# Substitutions in an antibody Fv against a DNA repair methyltransferase

The target was methylated-DNA--protein-cysteine methyltransferase: MRWTVLDSPIGEFSVGTDAEGVRAAHFGRVESGADEPADAAARRAVAELRAYFAGELTGFTVPVSAPGGSEFERAVWREMTRIPYGETLTYGEVARLVGDPGAARAVGVACNRNPIPVLVPCHRIVGAGGKLVGFGGGLPRKVKLLELEAGVALRHAWS

The starting Fv, numbered sequentially along each chain, was: VH: QVQLVQSGAEVKKPGSSVKVSCKASGGTLGDYFHHWVRQAPGQGLEYLGYIIIDTGRTNYNEKFKGRVTITADKSTSTAYMELSSLRSEDTAVYYCARGNYKPPYDSGLYWGQGTMVTVSS VL: DVVMTQSPLSLPVTLGQPASISCRSSQSHPYRVGGPYNYWFQQRPGQSPRRLIYKIPNLASGVPDRFSGSGSGTDFTLKISRVEAEDVGVYYCMQVHGAQTTFGQGTKLEIK

Predicted starting complex, target first:
């Protein structure tokens, strides 16, 4: 797995790829220990992330596969990817969708354990009334990601 | 043809509240932003915020410090803007506008006729 | 906070002559969420605002092609190639920046 760093509105952002696609992402700089040539997955992931942060891409097409996680965690991460760009669900709504309506707190834990933030959009899960409760990259980054997506929708609404 | 029809002019005392309605006709329910913009006499346009009528999600201009509340009734395709703790500088024409934010894009931007709100003692 | 500054604020123009209105966003740092998109609106006397240009340089439906928008980022311009009598009114630039919408202070176009 190789790491590539890019600048973004949320600071430096790192994406971990292998020959099959994206396996990890990190808020901040993660440096590769060796000079390895960029592979096709790394180039595609970086291009899509740059387009996403520019507000020009609303859905990732690069293959994304989180390593590990419990069956429940993987179910939550799958439901995250189904939340449309610029929309949100509550922790309770996601709990109902994964078949465990009482599991809103456990959904929050699964969000914090998301190994591929941004591409698996844990930022789109919020508290009731849109309240921001937590985020593994910190609430300021969550606000910026939500504002990015709302701003794209707002630009279209003015168009 | 979509029309946005706003409620009539209002005269209010300082410290009171006003609630302006904006009803959409000739269009479909949902998937639209309803914007609120005001214009004090002889002044420029000032953005207040929006609501997405189908979901009820809102965003407000921070300048109003929680004095503005935007709501919607999706069964009647009507948005409402309420401004509380009125001051004389809130005297303005209040406009609503509607735009589509989901595909197909660029389907038109429609404005209401404006509602004059006068705040005087 | 984003401030949109228009120049000039008052624009007397002879019929048939070109007109140009500039707008500048106060963004001091290119770091942005969602990137800025730029728009132009016209308000004729006694009327509601009307969109002229959306996401520069796109011309809104029903707007004559004598109107055009150009520029990007913090500096952008509305041009009218030949001013006509019906162009009298106030012109507003507007920017969407993140989840914010900010209008310029307006430019009053008059026939001299």
């Amino acid at each position: 797995m190789r790491w590539t760093v890019l600048d973004s509105p949320i600071g430096e952002f790192s994406v971990g790829t292998d020959a099959e696609g994206v396996r990890a992402a990190h808020f901040g700089r993660v440096e590769s220990g060796a000079d390895e040539p960029a592979d096709a997955a790394a180039r595609r992931a970086v291009a899509e992330l740059r387009a996403y942060f520019a507000g020009e891409l609303t859905g990732f097409t690069v293959p994304v596969s989180a390593p590990g996680g419990s069956e429940f965690e993987r179910a939550v991460w799958r439901e995250m990817t189904r939340i449309p760009y610029g929309e949100t669900l509550t922790y309770g709504e996601v709990a109902r969708l994964v078949g465990d309506p009482g599991a809103a707190r456990a959904v929050g834990v699964a969000c914090n354990r998301n190994p591929i933030p941004v591409l698996v959009p844990c930022h789109r899960i919020v508290g009731a009334g849109g309240k921001l409760v937590g985020f593994g990259g910190g609430l300021p980054r969550k606000v910026k990601l939500l504002e990015l997506e709302a701003g794209v929708a707002l630009r279209h609404a003015w168009s | 043809q979509v029309q946005l029809v706003q409620s009539g002019a209002e005269v209010k005392k300082p410290g009171s509240s006003v609630k302006v309605s904006c009803k959409a006709s000739g269009g479909t329910l949902g998937d639209y932003f309803h914007h609120w913009v005001r214009q004090a006499p002889g002044q420029g346009l000032e953005y207040l915020g929006y609501i997405i009528i189908d979901t009820g999600r809102t965003n407000y201009n921070e300048k109003f410090k929680g004095r503005v509340t935007i709501t919607a009734d999706k069964s009647t395709s009507t948005a409402y803007m309420e401004l509380s703790s009125l001051r004389s500088e809130d005297t303005a024409v209040y406009y609503c506008a509607r735009g589509n934010y989901k595909p197909p894009y660029d389907s038109g931007l429609y404005w209401g006729q404006g509602t004059m709100v006068t705040v005087s003692s | 906070d984003v401030v949109m500054t228009q120049s000039p604020l008052s624009l007397p123009v002879t019929l048939g002559q070109p007109a140009s209105i500039s707008c500048r966003s106060s963004q001091s740092h290119p770091y942005r969420v969602g990137g800025p998109y730029n728009y132009w609106f016209q308000q004729r006397p006694g009327q509601s605002p009307r969109r002229l240009i959306y996401k520069i340089p796109n011309l809104a439906s029903g707007v004559p092609d004598r109107f055009s928008g150009s520029g990007s980022g913090t500096d952008f311009t509305l041009k009218i190639s030949r001013v006509e009598a019906e162009d009298v009114g106030v012109y507003y630039c507007m920017q969407v920046h993140g989840a914010q919408t900010t209008f310029g202070q307006g430019t009053k176009l008059e026939i001299k």

All structures and binding changes here were computed rather than measured.

## 1. VH G99->I

VH G99->I was predicted to weaken binding. This CDR-H3 glycine grazed target A157, and the variant could not be placed reliably. A branched side chain may have been hard to accommodate there. The starting design remained the parent.

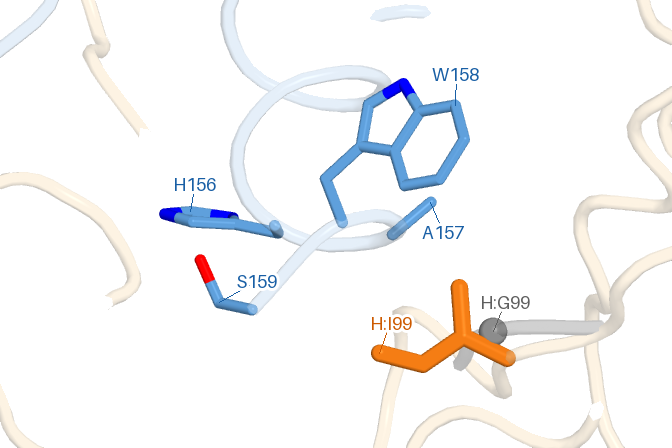
VH G99->I overlaid on the parent's pose, with the old residue gray, the new one orange and target H156 to S159 blue. These views use one predicted model apiece and draw its polar contacts as dashes; the discussion ignores those that don't recur across predictions.

## 2. VL Y39->Q

Predicted affinity fell sharply with VL Y39->Q. The CDR-L1 tyrosine had hydrogen-bonded to the backbone of target R155 and rested against W158, whereas the variant had no dependable binding mode. Glutamine can form hydrogen bonds, but probably could not replace the ring's reach and packing.

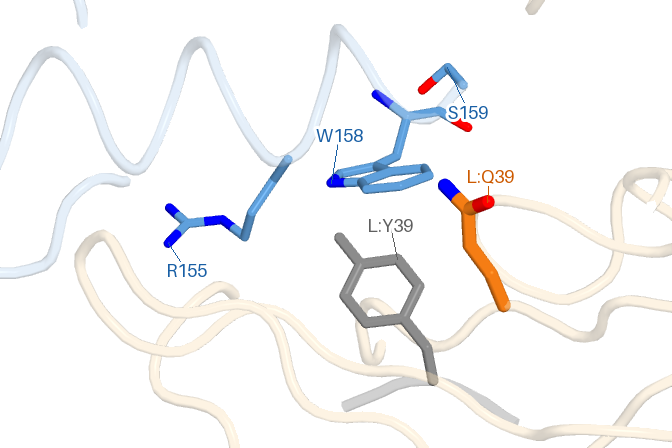
VL Y39->Q beside target R155, W158 and S159.

## 3. VH R57->H + VL R32->D

VH R57->H + VL R32->D was predicted to stabilize the complex and became the parent. In CDR-H2, arginine had lain against target T88, while histidine only brushed A150. VL position 32 had no consistent partner before or after. Reduced positive charge may have helped, but neither substitution could be credited alone.

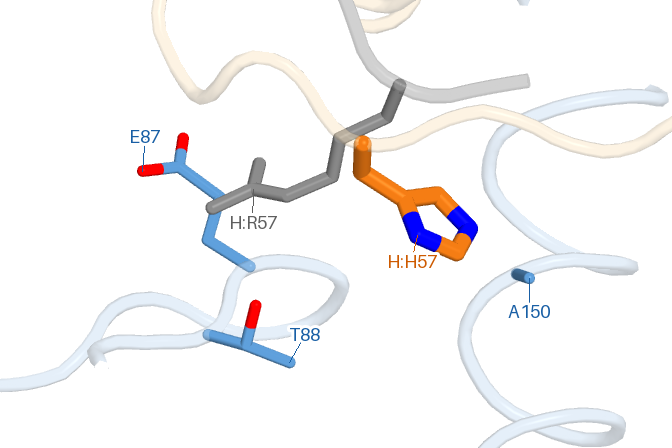
VH R57->H with target E87, T88 and A150.

## 4. VH F33->G + VH T55->Q + VH Y101->A

The variant VH F33->G + VH T55->Q + VH Y101->A was predicted to bind more weakly. VH F33 had covered target A153, L154 and A157, while VH Y101 met both alanines and hydrogen-bonded to target E87. Their small replacements hardly reached the helix, and VH position 55 kept its contact with target E87. The lost aromatic surface plausibly outweighed new hydrogen bonds from VH H35 and VH N100 to the backbone of target A157.

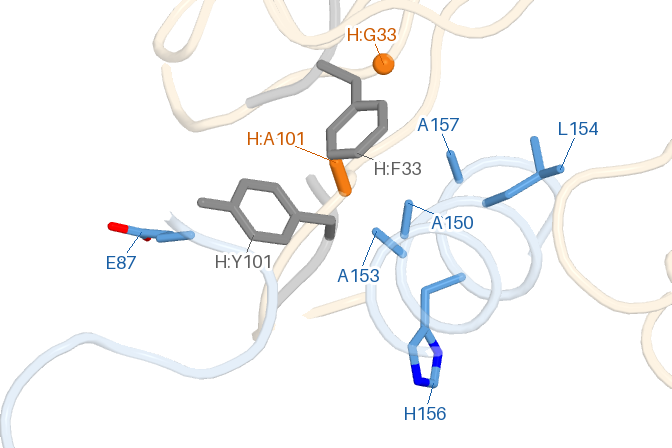
VH Y101->A and VH F33->G around target E87, A153, L154 and A157.

## 5. VH Y105->S + VL V96->S + VL T101->L

VH Y105->S + VL V96->S + VL T101->L was predicted to be severely damaging. In the parent, VH Y105 contacted target H156, VL V96 nestled against target L154, R155 and W158, and VL T101 hydrogen-bonded to that tryptophan. No reliable pose emerged, perhaps because the serines offered little nonpolar surface and leucine lacked threonine's hydroxyl.

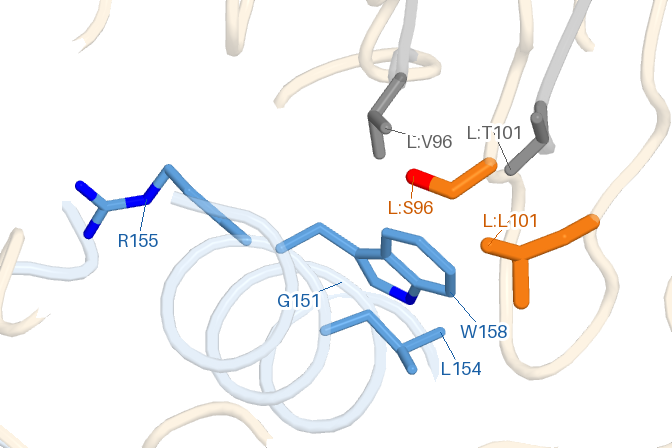
VL V96->S and VL T101->L near target L154, R155 and W158.

## 6. VH H35->L

VH H35->L was predicted to be tolerated, with affinity essentially unchanged, and the parent was kept. Both side chains at this CDR-H1 position lay against target W158, suggesting that packing mattered more than polarity. Nearby, VH V37 gained contact with that tryptophan, VL R51 lost a hydrogen bond to its backbone, and VL Y39 gained one to target S159.

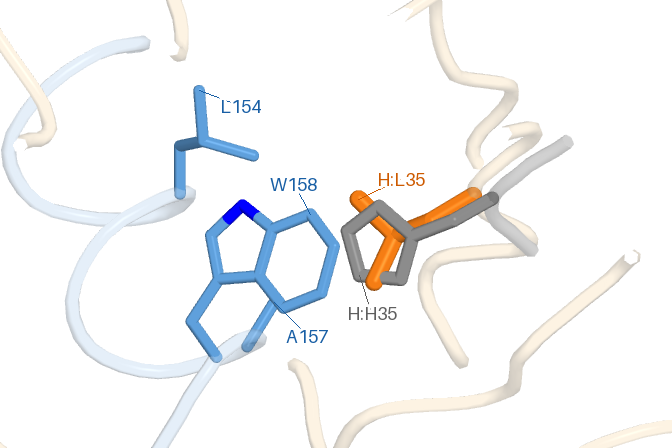
VH H35->L with target L154, A157 and W158.

## 7. VH G99->R + VH S107->R + VL V96->F

VH G99->R + VH S107->R + VL V96->F was predicted to destabilize the complex. VH R99 reached further than glycine, contacting target A157 to S159 and hydrogen-bonding to the S159 backbone, while VH R107 lost serine's faint contact there. VL F96 exchanged target R155 for A157. The pose shifted, suggesting that the added bulk displaced the helix despite creating contacts.

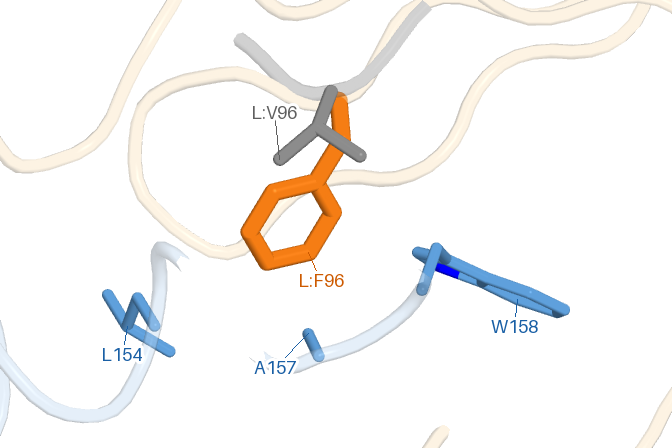
VL V96->F near target L154, A157 and W158, with the parent overlaid on the new pose.

## 8. VH Y50->L + VH T55->Y + VL Y37->F

With VH Y50->L + VH T55->Y + VL Y37->F, predicted affinity fell steeply. The original residues had contacted target L154, E87 and R155, respectively. The variant removed one ring, added another and deleted a hydroxyl. Without a trustworthy pose or single substitutions, these effects could not be separated.

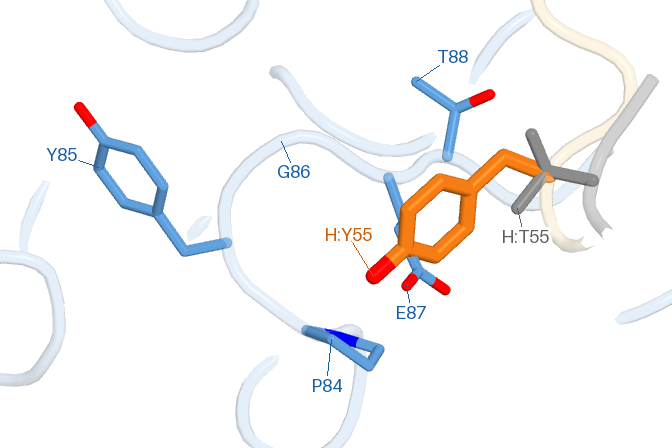
VH T55->Y overlaid on the parent's pose beside target P84 to T88.

## 9. VL A99->G

VL A99->G was predicted to strengthen binding and was carried forward. The CDR-L3 alanine had skimmed target G151 and L154, and glycine also approached E147 and A150. Contacts around target E87 reorganized: VH I52 and VH H57 packed against it and VH T55 gained a hydrogen bond, while the VH K102 salt bridge and an unfavorable approach by VH D31 disappeared. Removing the methyl group may have let the Fv settle differently.

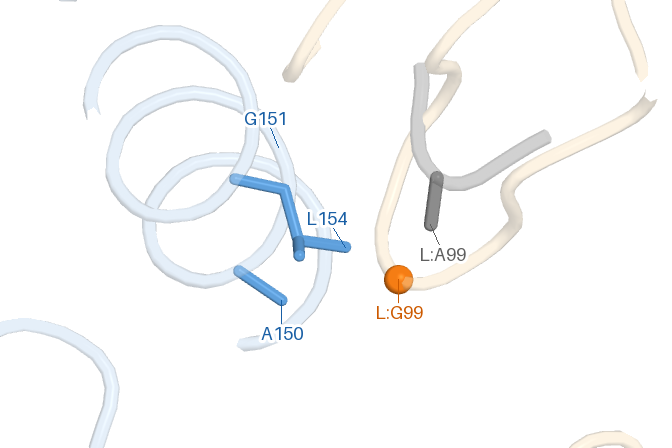
VL A99->G beside target A150, G151 and L154.

## 10. VL G98->S

VL G98->S was predicted to weaken binding greatly. This CDR-L3 glycine had formed a backbone-to-backbone hydrogen bond with target G151, and the variant's placement was uncertain. Such a close approach may have required glycine's small size or conformational freedom.

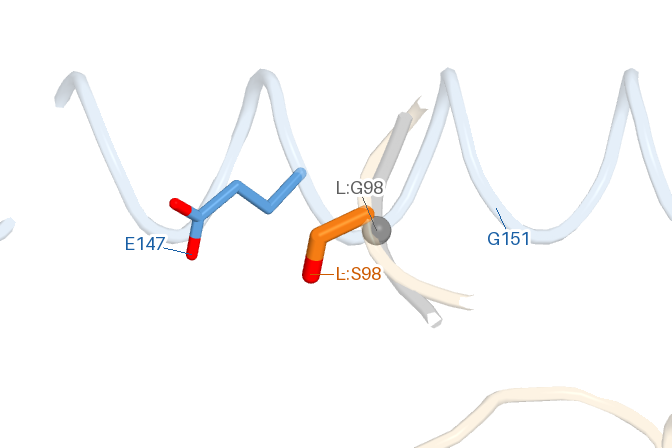
VL G98->S overlaid on the parent's pose near target E147 and G151.

## 11. VH P103->E

Predicted affinity fell markedly with VH P103->E. Neither residue at this CDR-H3 position consistently touched the target, yet the recently gained CDR-H2 contacts with target E87 vanished. The effect appeared indirect, and local contacts did not explain it.

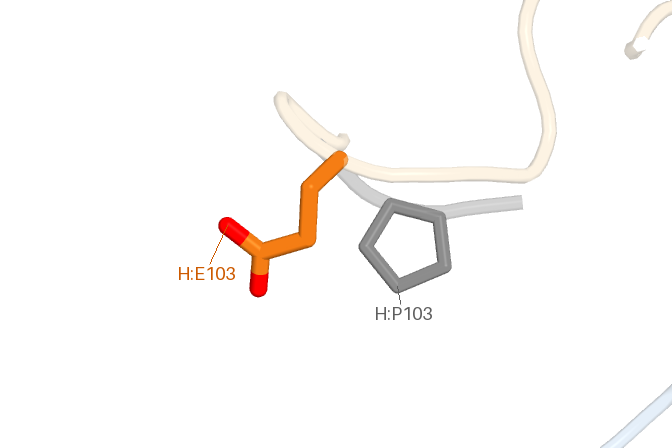
VH P103->E, with the parent overlaid on the new pose.

## 12. VH N100->K + VL Y31->Q + VL D32->S

VH N100->K + VL Y31->Q + VL D32->S was predicted to be highly damaging. In this parent, VL Y31 leaned on target E147 and VL D32 formed a salt bridge with target K144. Both interactions disappeared, while VH position 100 kept its marginal contacts. The pose shifted and CDR-H2 lost contacts with target E87, possibly because CDR-L1 had helped orient the Fv.

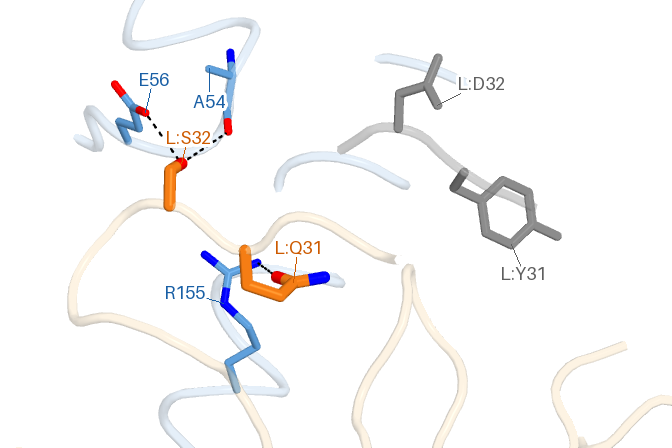
VL D32->S and VL Y31->Q with target A54, E56 and R155, the parent overlaid on the new pose.

## 13. VH D106->Y

VH D106->Y was predicted to destabilize the complex substantially. The CDR-H3 aspartate had only grazed target S159, and the variant yielded no convincing pose. So slight a contact did not explain so large a loss.

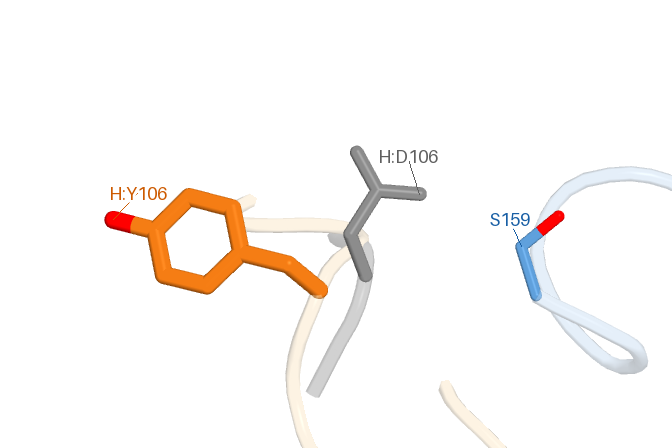
VH D106->Y overlaid on the parent's pose near target S159.

## 14. VL K55->P

Predicted affinity rose with VL K55->P, making this variant the parent. Both residues at this CDR-L2 position contacted target R155, and VH Y101 gained a hydrogen bond to the backbone of target Y85. Proline may have helped by removing a positive charge beside the arginine or by stiffening the loop.

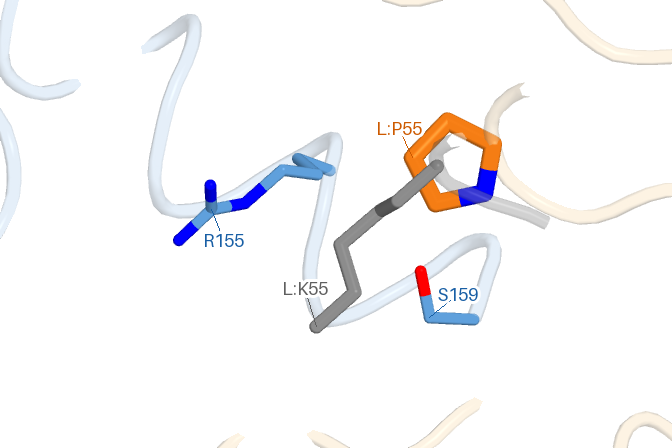
VL K55->P with target R155 and S159.

## 15. VH D54->N + VH P103->E + VH D106->Y

The variant VH D54->N + VH P103->E + VH D106->Y was predicted to bind more tightly and was kept. None of the new residues steadily contacted the target, and among the old ones only VH D106 had brushed it. VH Y101 lost its bond to target Y85 and VH Y105 left target H156, so the contacts did not explain the gain.

Two of these substitutions had each been predicted to be very damaging on the previous parent. Their pairing, VH D54->N or the inherited VL K55->P may have changed their effect.

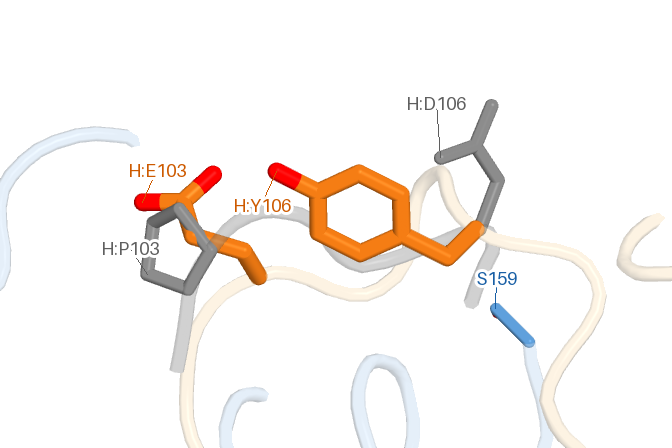
VH D106->Y and VH P103->E with target S159.

## What the target wants from a binder

Variant 15 was the best design, predicted to bind far more tightly than the start, with moderate confidence in its interface. It carried VH D54->N + VH R57->H + VH P103->E + VH D106->Y + VL R32->D + VL K55->P + VL A99->G.

Its sequence was: VH: QVQLVQSGAEVKKPGSSVKVSCKASGGTLGDYFHHWVRQAPGQGLEYLGYIIINTGHTNYNEKFKGRVTITADKSTSTAYMELSSLRSEDTAVYYCARGNYKEPYYSGLYWGQGTMVTVSS VL: DVVMTQSPLSLPVTLGQPASISCRSSQSHPYDVGGPYNYWFQQRPGQSPRRLIYPIPNLASGVPDRFSGSGSGTDFTLKISRVEAEDVGVYYCMQVHGGQTTFGQGTKLEIK

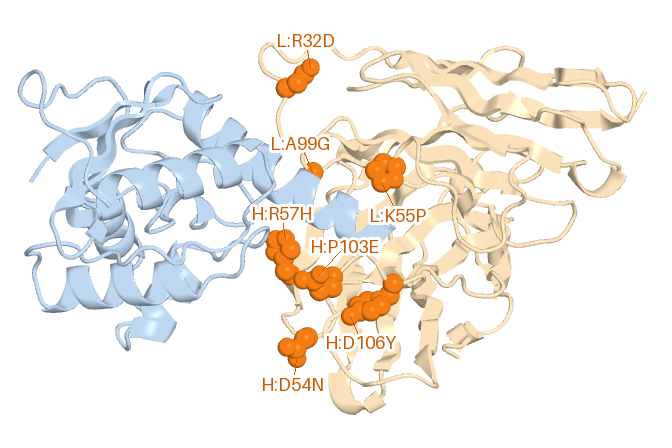
The final complex, with the target pale blue, the Fv pale orange and substituted side chains as orange spheres.

The predictions favored enclosing target W158 in a largely aromatic and aliphatic pocket built from VH H35, Y47, L109 and W111 and VL Y39, F41, M94 and T101. Leucine was tolerated at VH position 35, whereas glutamine was a poor replacement for VL Y39. Along the same helix, they favored keeping rings at VH F33 and VH Y50 and a compact nonpolar residue at VL V96, though these were changed only in combinations.

The preferred polar contacts were hydrogen bonds from VL Y39, R51 and G98 to the target backbone, and from the hydroxyl-bearing VH T55 and Y101 to target E87. Glycines at VL positions 98 and 99 were favored, as was proline over lysine beside target R155.

The predictions argued against stripping aromatic contacts or adding bulk at VH G99. They also cautioned against judging a CDR-H3 substitution apart from the sequence around it.